# Nanobody substitutions against an alphaproteobacterial response regulator

The target was a response regulator from Alphaproteobacteria, possibly a single domain of it: MARVLVVEDEFVIALNASMLLEDEGMLVDTAYDGAEALEMIVSNPPSLIVTDYMMPVMDGLELITALRRQGWRGPIILATAISEDRLPSNYKGGHDAYISKPYMAGDFVSLVKELLARAGQ

Starting nanobody (both chains numbered sequentially): EVQLVESGGGLVQPGGSLRLSCAASGFTVSTSSMAWFRQAPGKEREGVSGIITSSGSTYYADSVKGRFTISSDNAKNTVYLQMNSLRPEDTAVYYCARVLTFEERENSGLIKFYWGKGTLVTVSS

A model of the two together, with the target as the first chain:
Amino acid sequence: MARVLVVEDEFVIALNASMLLEDEGMLVDTAYDGAEALEMIVSNPPSLIVTDYMMPVMDGLELITALRRQGWRGPIILATAISEDRLPSNYKGGHDAYISKPYMAGDFVSLVKELLARAGQ
Amino acid sequence: EVQLVESGGGLVQPGGSLRLSCAASGFTVSTSSMAWFRQAPGKEREGVSGIITSSGSTYYADSVKGRFTISSDNAKNTVYLQMNSLRPEDTAVYYCARVLTFEERENSGLIKFYWGKGTLVTVSS
Repeated sequence: MARVLVVEDEFVIALNASMLLEDEGMLVDTAYDGAEALEMIVSNPPSLIVTDYMMPVMDGLELITALRRQGWRGPIILATAISEDRLPSNYKGGHDAYISKPYMAGDFVSLVKELLARAGQ
Repeated sequence: EVQLVESGGGLVQPGGSLRLSCAASGFTVSTSSMAWFRQAPGKEREGVSGIITSSGSTYYADSVKGRFTISSDNAKNTVYLQMNSLRPEDTAVYYCARVLTFEERENSGLIKFYWGKGTLVTVSS
């Protein structure tokens, strides 16, 4: 059973994402910011991460960068209202997929399943 | 028809405790996802706690973690919010909510709720 970490500081958005994925039979953990997420990933690596960009303490791009520098290779979805072409120029990538908020439930679930299937090869 | 009736609100001193109840009819709590929200005077309604009944997973806003506990009693079709170590900033009208299913949202990705009528909690210094 795949375990997904949702990194999101807005309660309603985190609850909605958790409901959608749990309805598909996944286990879901949540983290409020990138720093909390990093601690959770180190102690119990998830199968996939969905992270927002704009979060307190450590933002999602900082989280992604830290994870890749530490050698964590699992799939990462960046889910944000910020257009991908407007991300900071000093961010060098590291996410495997991008989805804009607000997203359609079917698109979100399909993207997560697709990345999980690729990783479990 | 769906109805949610909250009770258990009242006046309590800081540091005190209250247990809110949400009696549900028109649907089965144990097969639904439920949440508590609150709205302080002059403020936006905010999420407090949620429970996803398919997994039993519970969720809490940072401001209430460790102090509030959401639970359900399937035999009574009722959801509870146990509120401990209450602070003046917890003063609000507390609303029970049922989260609409994907089908009820007409396949929208946006979360939607059926709202209860609310119960007032006043934490007085």

The binding outcomes were derived from modelled structures, so both are predictions rather than measurements.

## Step 1. G50->K, Y59->R and N107->Y

In the binder's CDR2, G50 grazed target F11, while Y59 packed against target L15, S18 and T30 and hydrogen-bonded to S18 and E22. In CDR3, N107 brushed target M104. With all three replaced, predicted affinity was far lower, and the starting design remained the current lead. No reliable pose emerged. Two new positive charges near a largely hydrophobic patch may have been unfavorable, but no substitution was isolated.

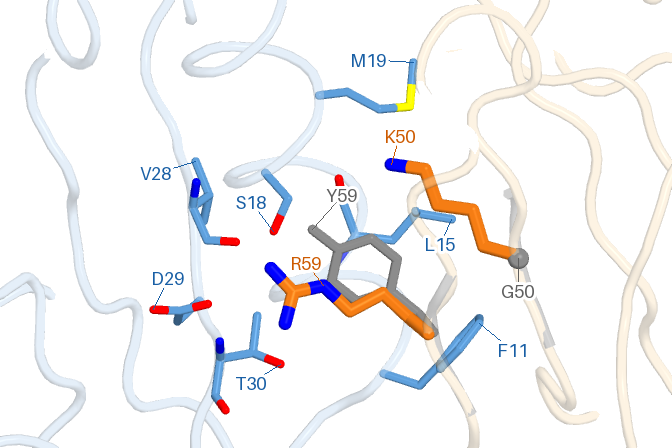
Y59->R and G50->K near target F11, L15, S18 and T30, with old side chains gray, new ones orange and target residues blue. In every panel, a dashed line is a polar contact in that particular model; the text goes by what most predictions agree on, which may be fewer bonds.

## Step 2. G50->W, V99->L and F102->K

Binder G50 offered only marginal contact with target F11. In CDR3, V99 rested on target M19 and F102 on target A105. The modelled interaction became much stronger, and this variant became the current lead.

W50 covered target F11, A14, L15 and T30, L99 kept the M19 contact, and K102 lay against target D23 and formed a salt bridge with E24. The pose shifted, bringing binder F37 onto target F11 and moving binder I52 from target L15 and M19 to V28. Hydrophobic burial and charge pairing could both have contributed, though their shares are unknown.

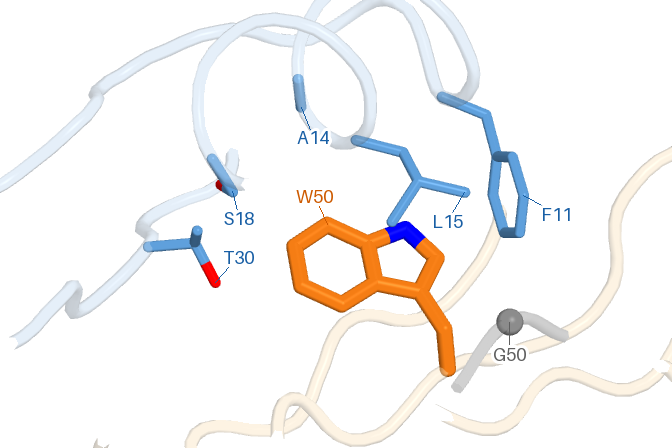
G50->W beside target F11, A14, L15, S18 and T30.

## Step 3. S55->T, K102->V and F113->H

S55 in CDR2 hydrogen-bonded to target D29 and the V28 backbone. In CDR3, K102 engaged target D23 and E24, and F113 lay on target L15. The variant was a far poorer predicted binder and was discarded. It could not be placed with confidence. Valine cannot form a salt bridge and histidine is more polar than phenylalanine, but any of the three changes could have been responsible.

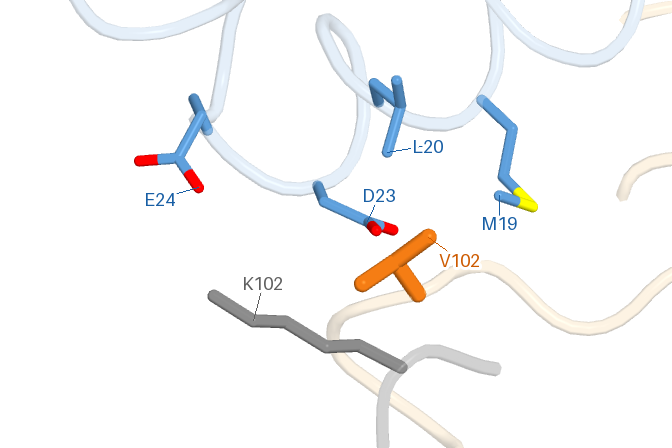
K102->V near target M19, L20, D23 and E24.

## Step 4. L110->N

L110 in CDR3 made only glancing contact with target N16 and M19. Predicted binding was sharply reduced, so the current lead was kept. N110 found no consistent partner, and although binder L99 gained target L15, the neighboring I111 lost target L15, N16 and M19. The leucine may therefore have supported the loop conformation that presented I111.

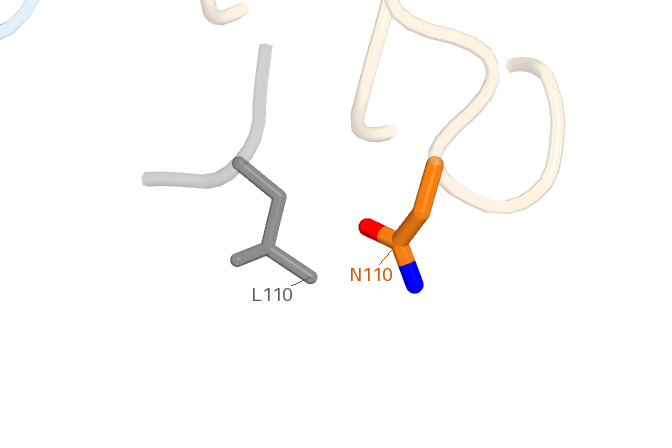
L110->N, with no target residue near enough to be shown.

## Step 5. I111->P

I111 in CDR3 sat against V12, L15, N16 and M19 on a target helix. The modelled interface deteriorated severely, and proline was not retained. The binder adopted another pose, in which P111 merely skimmed target E22. Proline probably both removed useful hydrophobic reach and constrained the loop backbone.

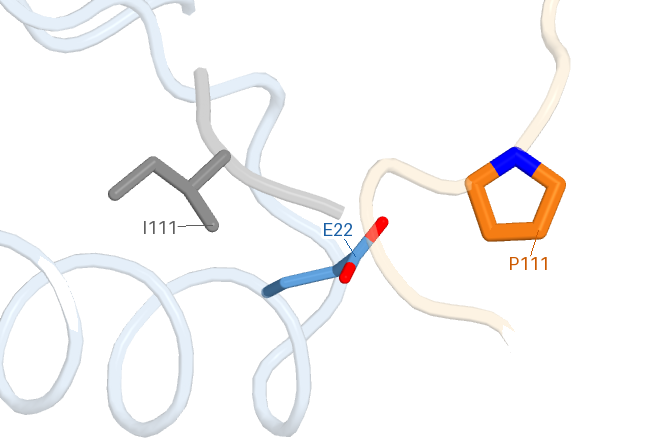
P111, from I111->P, shown with target E22.

## Step 6. Y59->W

Binder Y59 now hydrogen-bonded to the backbone of target E8 and D9 and contacted F11, A14 and Y32. Predicted affinity was lower with tryptophan, and tyrosine stayed. W59 packed against target D9, F11 and Y32 but lacked both hydrogen bonds and the A14 contact. This suggested that the tyrosine hydroxyl was worth more in this pose than a larger ring.

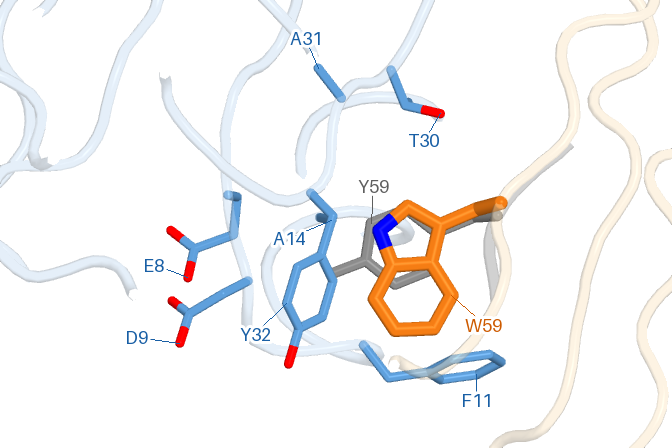
Y59->W among target E8, D9, F11, A14 and Y32.

## Step 7. W50->A, T53->H and G109->Y

Binder W50 spanned target F11, A14, L15 and T30, and the backbone of T53 in CDR2 hydrogen-bonded to target E22. G109 in CDR3 lightly touched target N16, M19, L20 and A105. The modelled interaction weakened, leaving the current lead in place.

In a shifted pose, A50 reached only target L15, H53 grazed target D23, and Y109 met target P102, Y103 and M104. The new tyrosine contacts apparently did not offset the losses around CDR2, although the individual effects could not be separated.

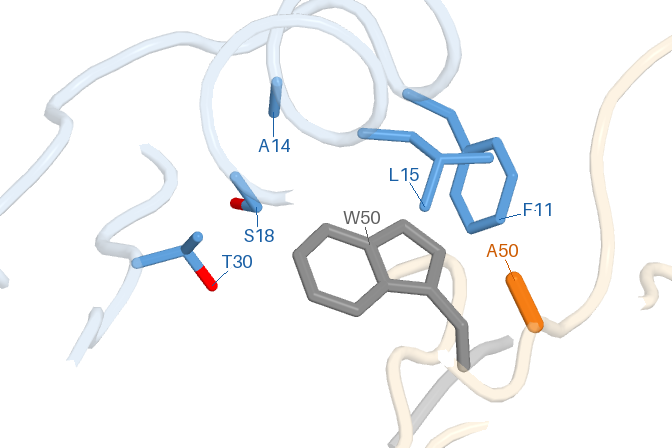
W50->A next to target F11, A14, L15, S18 and T30.

## Step 8. W50->G, K102->Y and I111->K

These substitutions replaced binder W50 on the target's F11 patch, K102 at target D23 and E24, and I111 on target V12, L15, N16 and M19. Predicted binding was essentially unchanged, and the current lead was retained.

The binder docked differently, however. G50 scarcely reached target F11, and K111 lay against target E22. Y102 packed against target D29 and M40 and hydrogen-bonded to S43 and the M40 backbone. The new arrangement probably compensated for the lost contacts, so the tie did not show that those contacts were dispensable in the earlier pose.

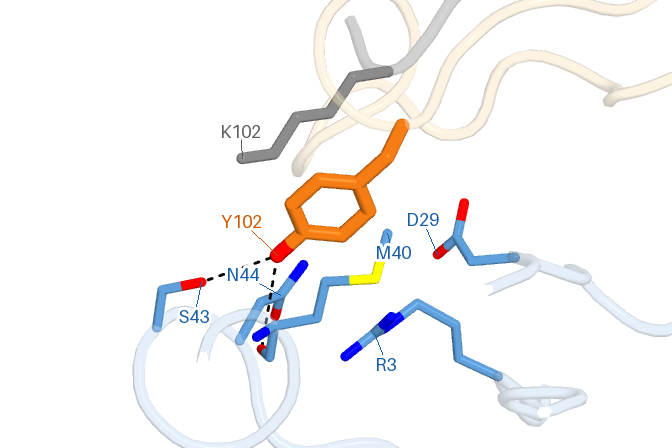
K102->Y with target R3, D29, M40, S43 and N44.

## Step 9. S55->E

Binder S55 made hydrogen bonds to target D29 and the V28 backbone. Glutamate gave a much poorer predicted binder and was dropped. The model found no dependable pose. A longer side chain may not have fitted this close polar contact, and its negative charge may also have been repelled by target D29.

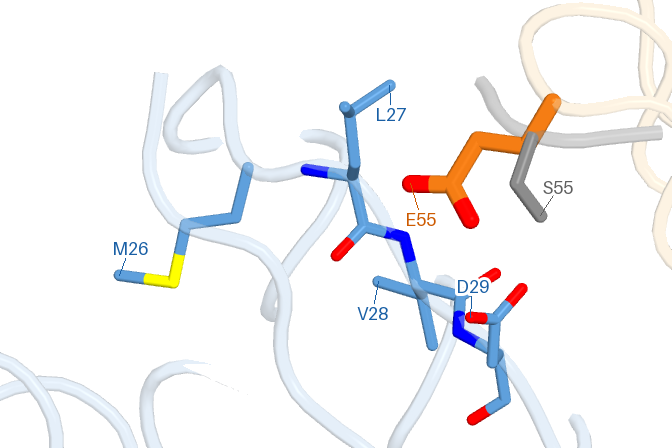
S55->E alongside target M26, L27, V28 and D29.

## Step 10. I111->N

Binder I111 lay across target V12, L15, N16 and M19. With asparagine there, predicted affinity was much lower, and the current lead stood. N111 contacted only target N16, to which it hydrogen-bonded, and nearby contacts rearranged. The polar bond seemingly could not replace the hydrophobic packing. As in step 5, replacing isoleucine alone was costly, and the lysine of step 8 had been tolerated only with other changes and another pose.

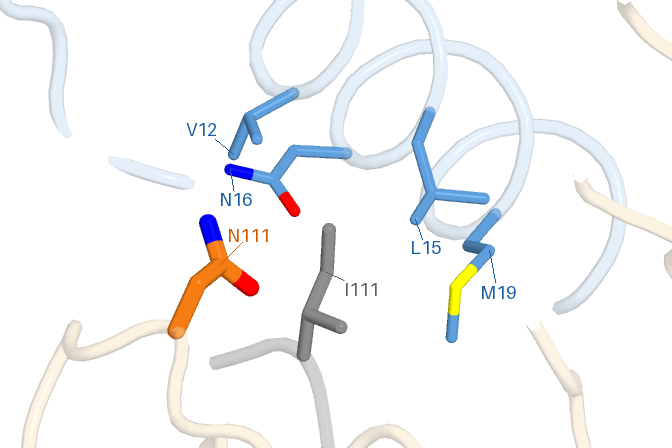
I111->N facing target V12, L15, N16 and M19.

## Step 11. R105->Q

R105 in CDR3 leaned on target M19 and formed a salt bridge with target D23. The modelled interface improved, and the variant became the current lead.

Q105 hydrogen-bonded to target N16, and the pose shifted. Binder S33 gained target M19, binder A35 gained target F11, and binder I52 left target E22 and V28 for L15. The shorter, neutral side chain may have let the binder settle more fully onto the hydrophobic helix face, outweighing the lost salt bridge.

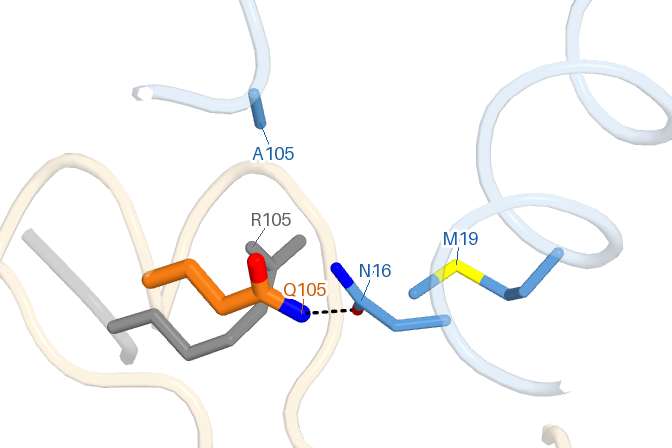
R105->Q near target N16, M19 and A105.

## Step 12. F113->Y

Binder F113 packed against target V12 and L15. Adding a hydroxyl greatly reduced predicted binding, so phenylalanine was kept. No trustworthy pose was obtained. A polar group may have been poorly accommodated against these aliphatic residues, which would also fit the histidine variant of step 3.

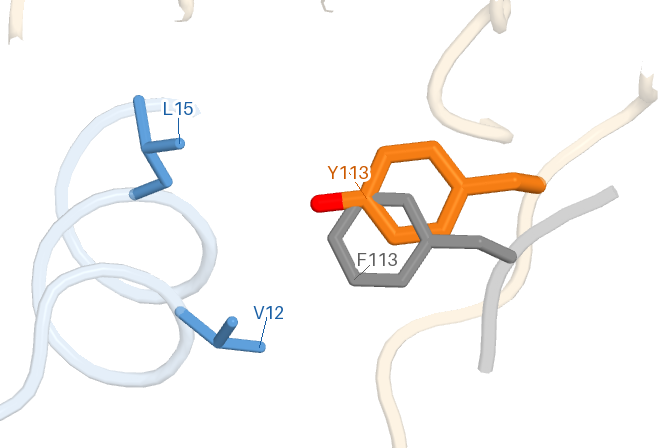
F113->Y beside target V12 and L15.

## Step 13. S33->M, S55->K and L100->E

S33 in CDR1 contacted target M19, S55 in CDR2 now hydrogen-bonded to target E22, and L100 in CDR3 brushed target M19. The modelled interaction was far weaker, and none of the substitutions was carried forward. The pose was too uncertain to interpret. Crowding or added charge around target M19 was plausible. Every larger residue tried at binder position 55 had accompanied a steep predicted loss, though only glutamate was tested alone.

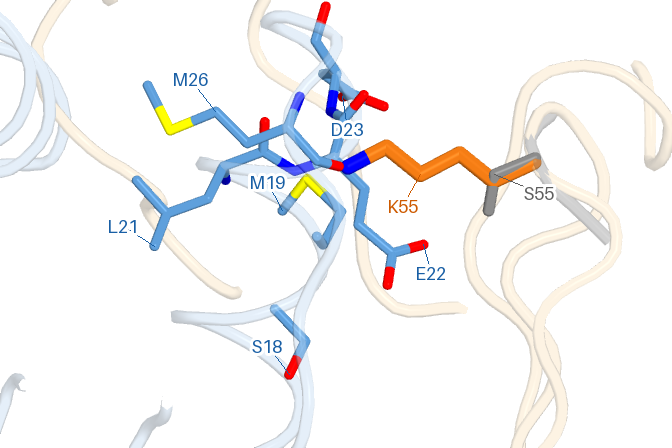
S55->K near target S18, M19, E22 and D23.

## Step 14. I52->L

I52 in CDR2 rested against target L15, S18 and M19. Predicted affinity stayed about level, and the current lead kept its isoleucine. L52 held target S18 and M19 while exchanging L15 for E22. Similar size and hydrophobicity probably made the two isomers interchangeable here.

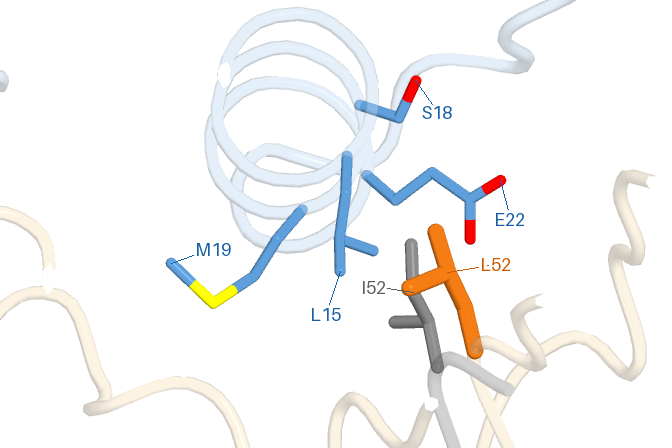
I52->L with target L15, S18, M19 and E22.

## Step 15. T101->V

T101 in CDR3 made only faint contact with target M19. Valine produced a large drop in predicted affinity and was not adopted. The variant had no convincing pose, and the target contacts did not explain why. The threonine hydroxyl may have helped to organize CDR3.

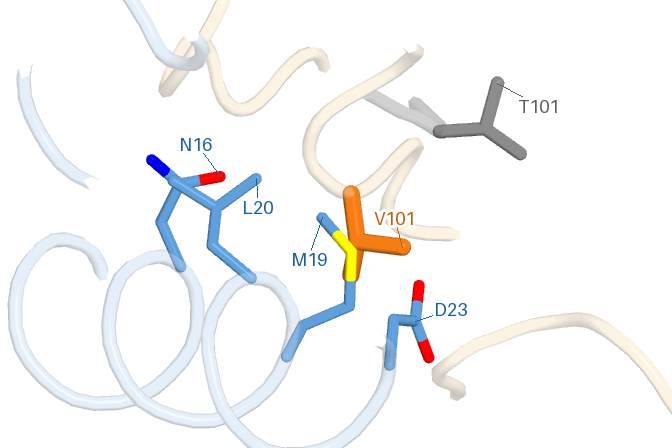
T101->V near target N16, M19, L20 and D23.

## Step 16. L99->V, K102->S and I111->P

In the binder's CDR3, L99 contacted target L15, N16 and M19, K102 now lay against target L20 and A105, and I111 touched target N16. The modelled interface deteriorated markedly, and the current lead was unchanged.

In a different pose, V99 retained only target L15, S102 hydrogen-bonded to target D29, and P111 had no stable contact. Proline had been damaging alone in step 5, but the two shortened side chains could also have contributed.

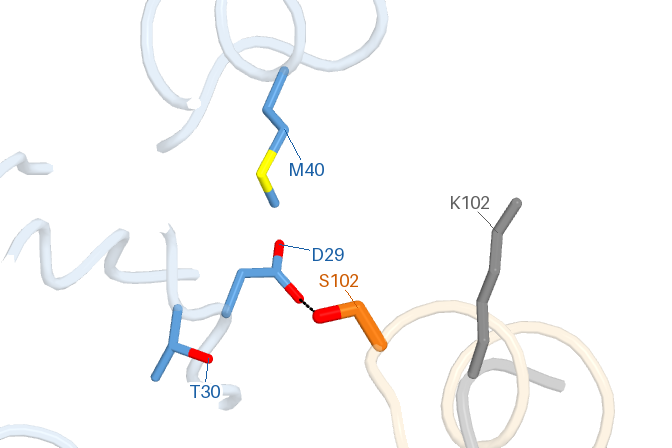
K102->S with target D29, T30 and M40.

## Final design and what the predictions favor

The best design came from step 11 and carried G50->W, V99->L, F102->K and R105->Q. It was a far better predicted binder than the starting nanobody, with a confidently modelled interface.

Final sequence: EVQLVESGGGLVQPGGSLRLSCAASGFTVSTSSMAWFRQAPGKEREGVSWIITSSGSTYYADSVKGRFTISSDNAKNTVYLQMNSLRPEDTAVYYCARLLTKEEQENSGLIKFYWGKGTLVTVSS

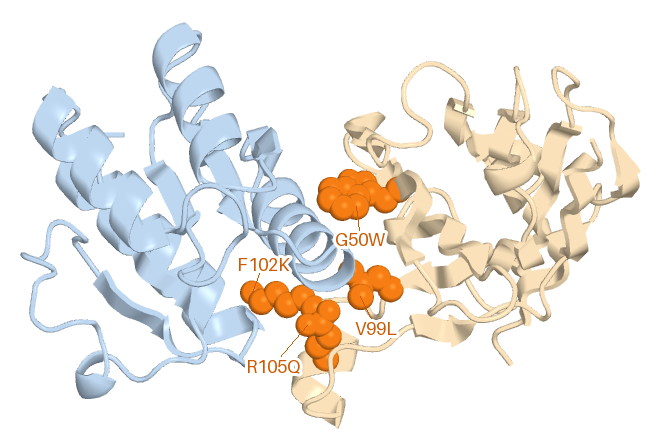
The whole final complex, with the target pale blue, the binder pale orange and side chains that differ from the start as orange spheres.

The predictions favored hydrophobic coverage of the target helix bearing F11, V12, L15 and M19. In the binder, this came from aromatic residues at 37, 50, 59 and 113 and aliphatic residues at 52, 99 and 111. Isoleucine and leucine served about equally at 52. W50, L99 and K102 arrived together, so none could be credited alone, and K102 ended up against target L20 and A105 without its salt bridge.

Around this patch, the models favored neutral hydrogen-bonding groups: binder S55 and S57 for target E22, and binder Q105 rather than arginine for target N16. Binder E106 added a hydrogen bond to the backbone of target G106.

The predictions argued against glutamate and perhaps any larger residue at binder position 55, tryptophan at 59, proline or asparagine at 111, and a polar ring at 113. They also favored keeping binder T101 and L110, where substitutions caused large predicted losses despite little direct contact with the target.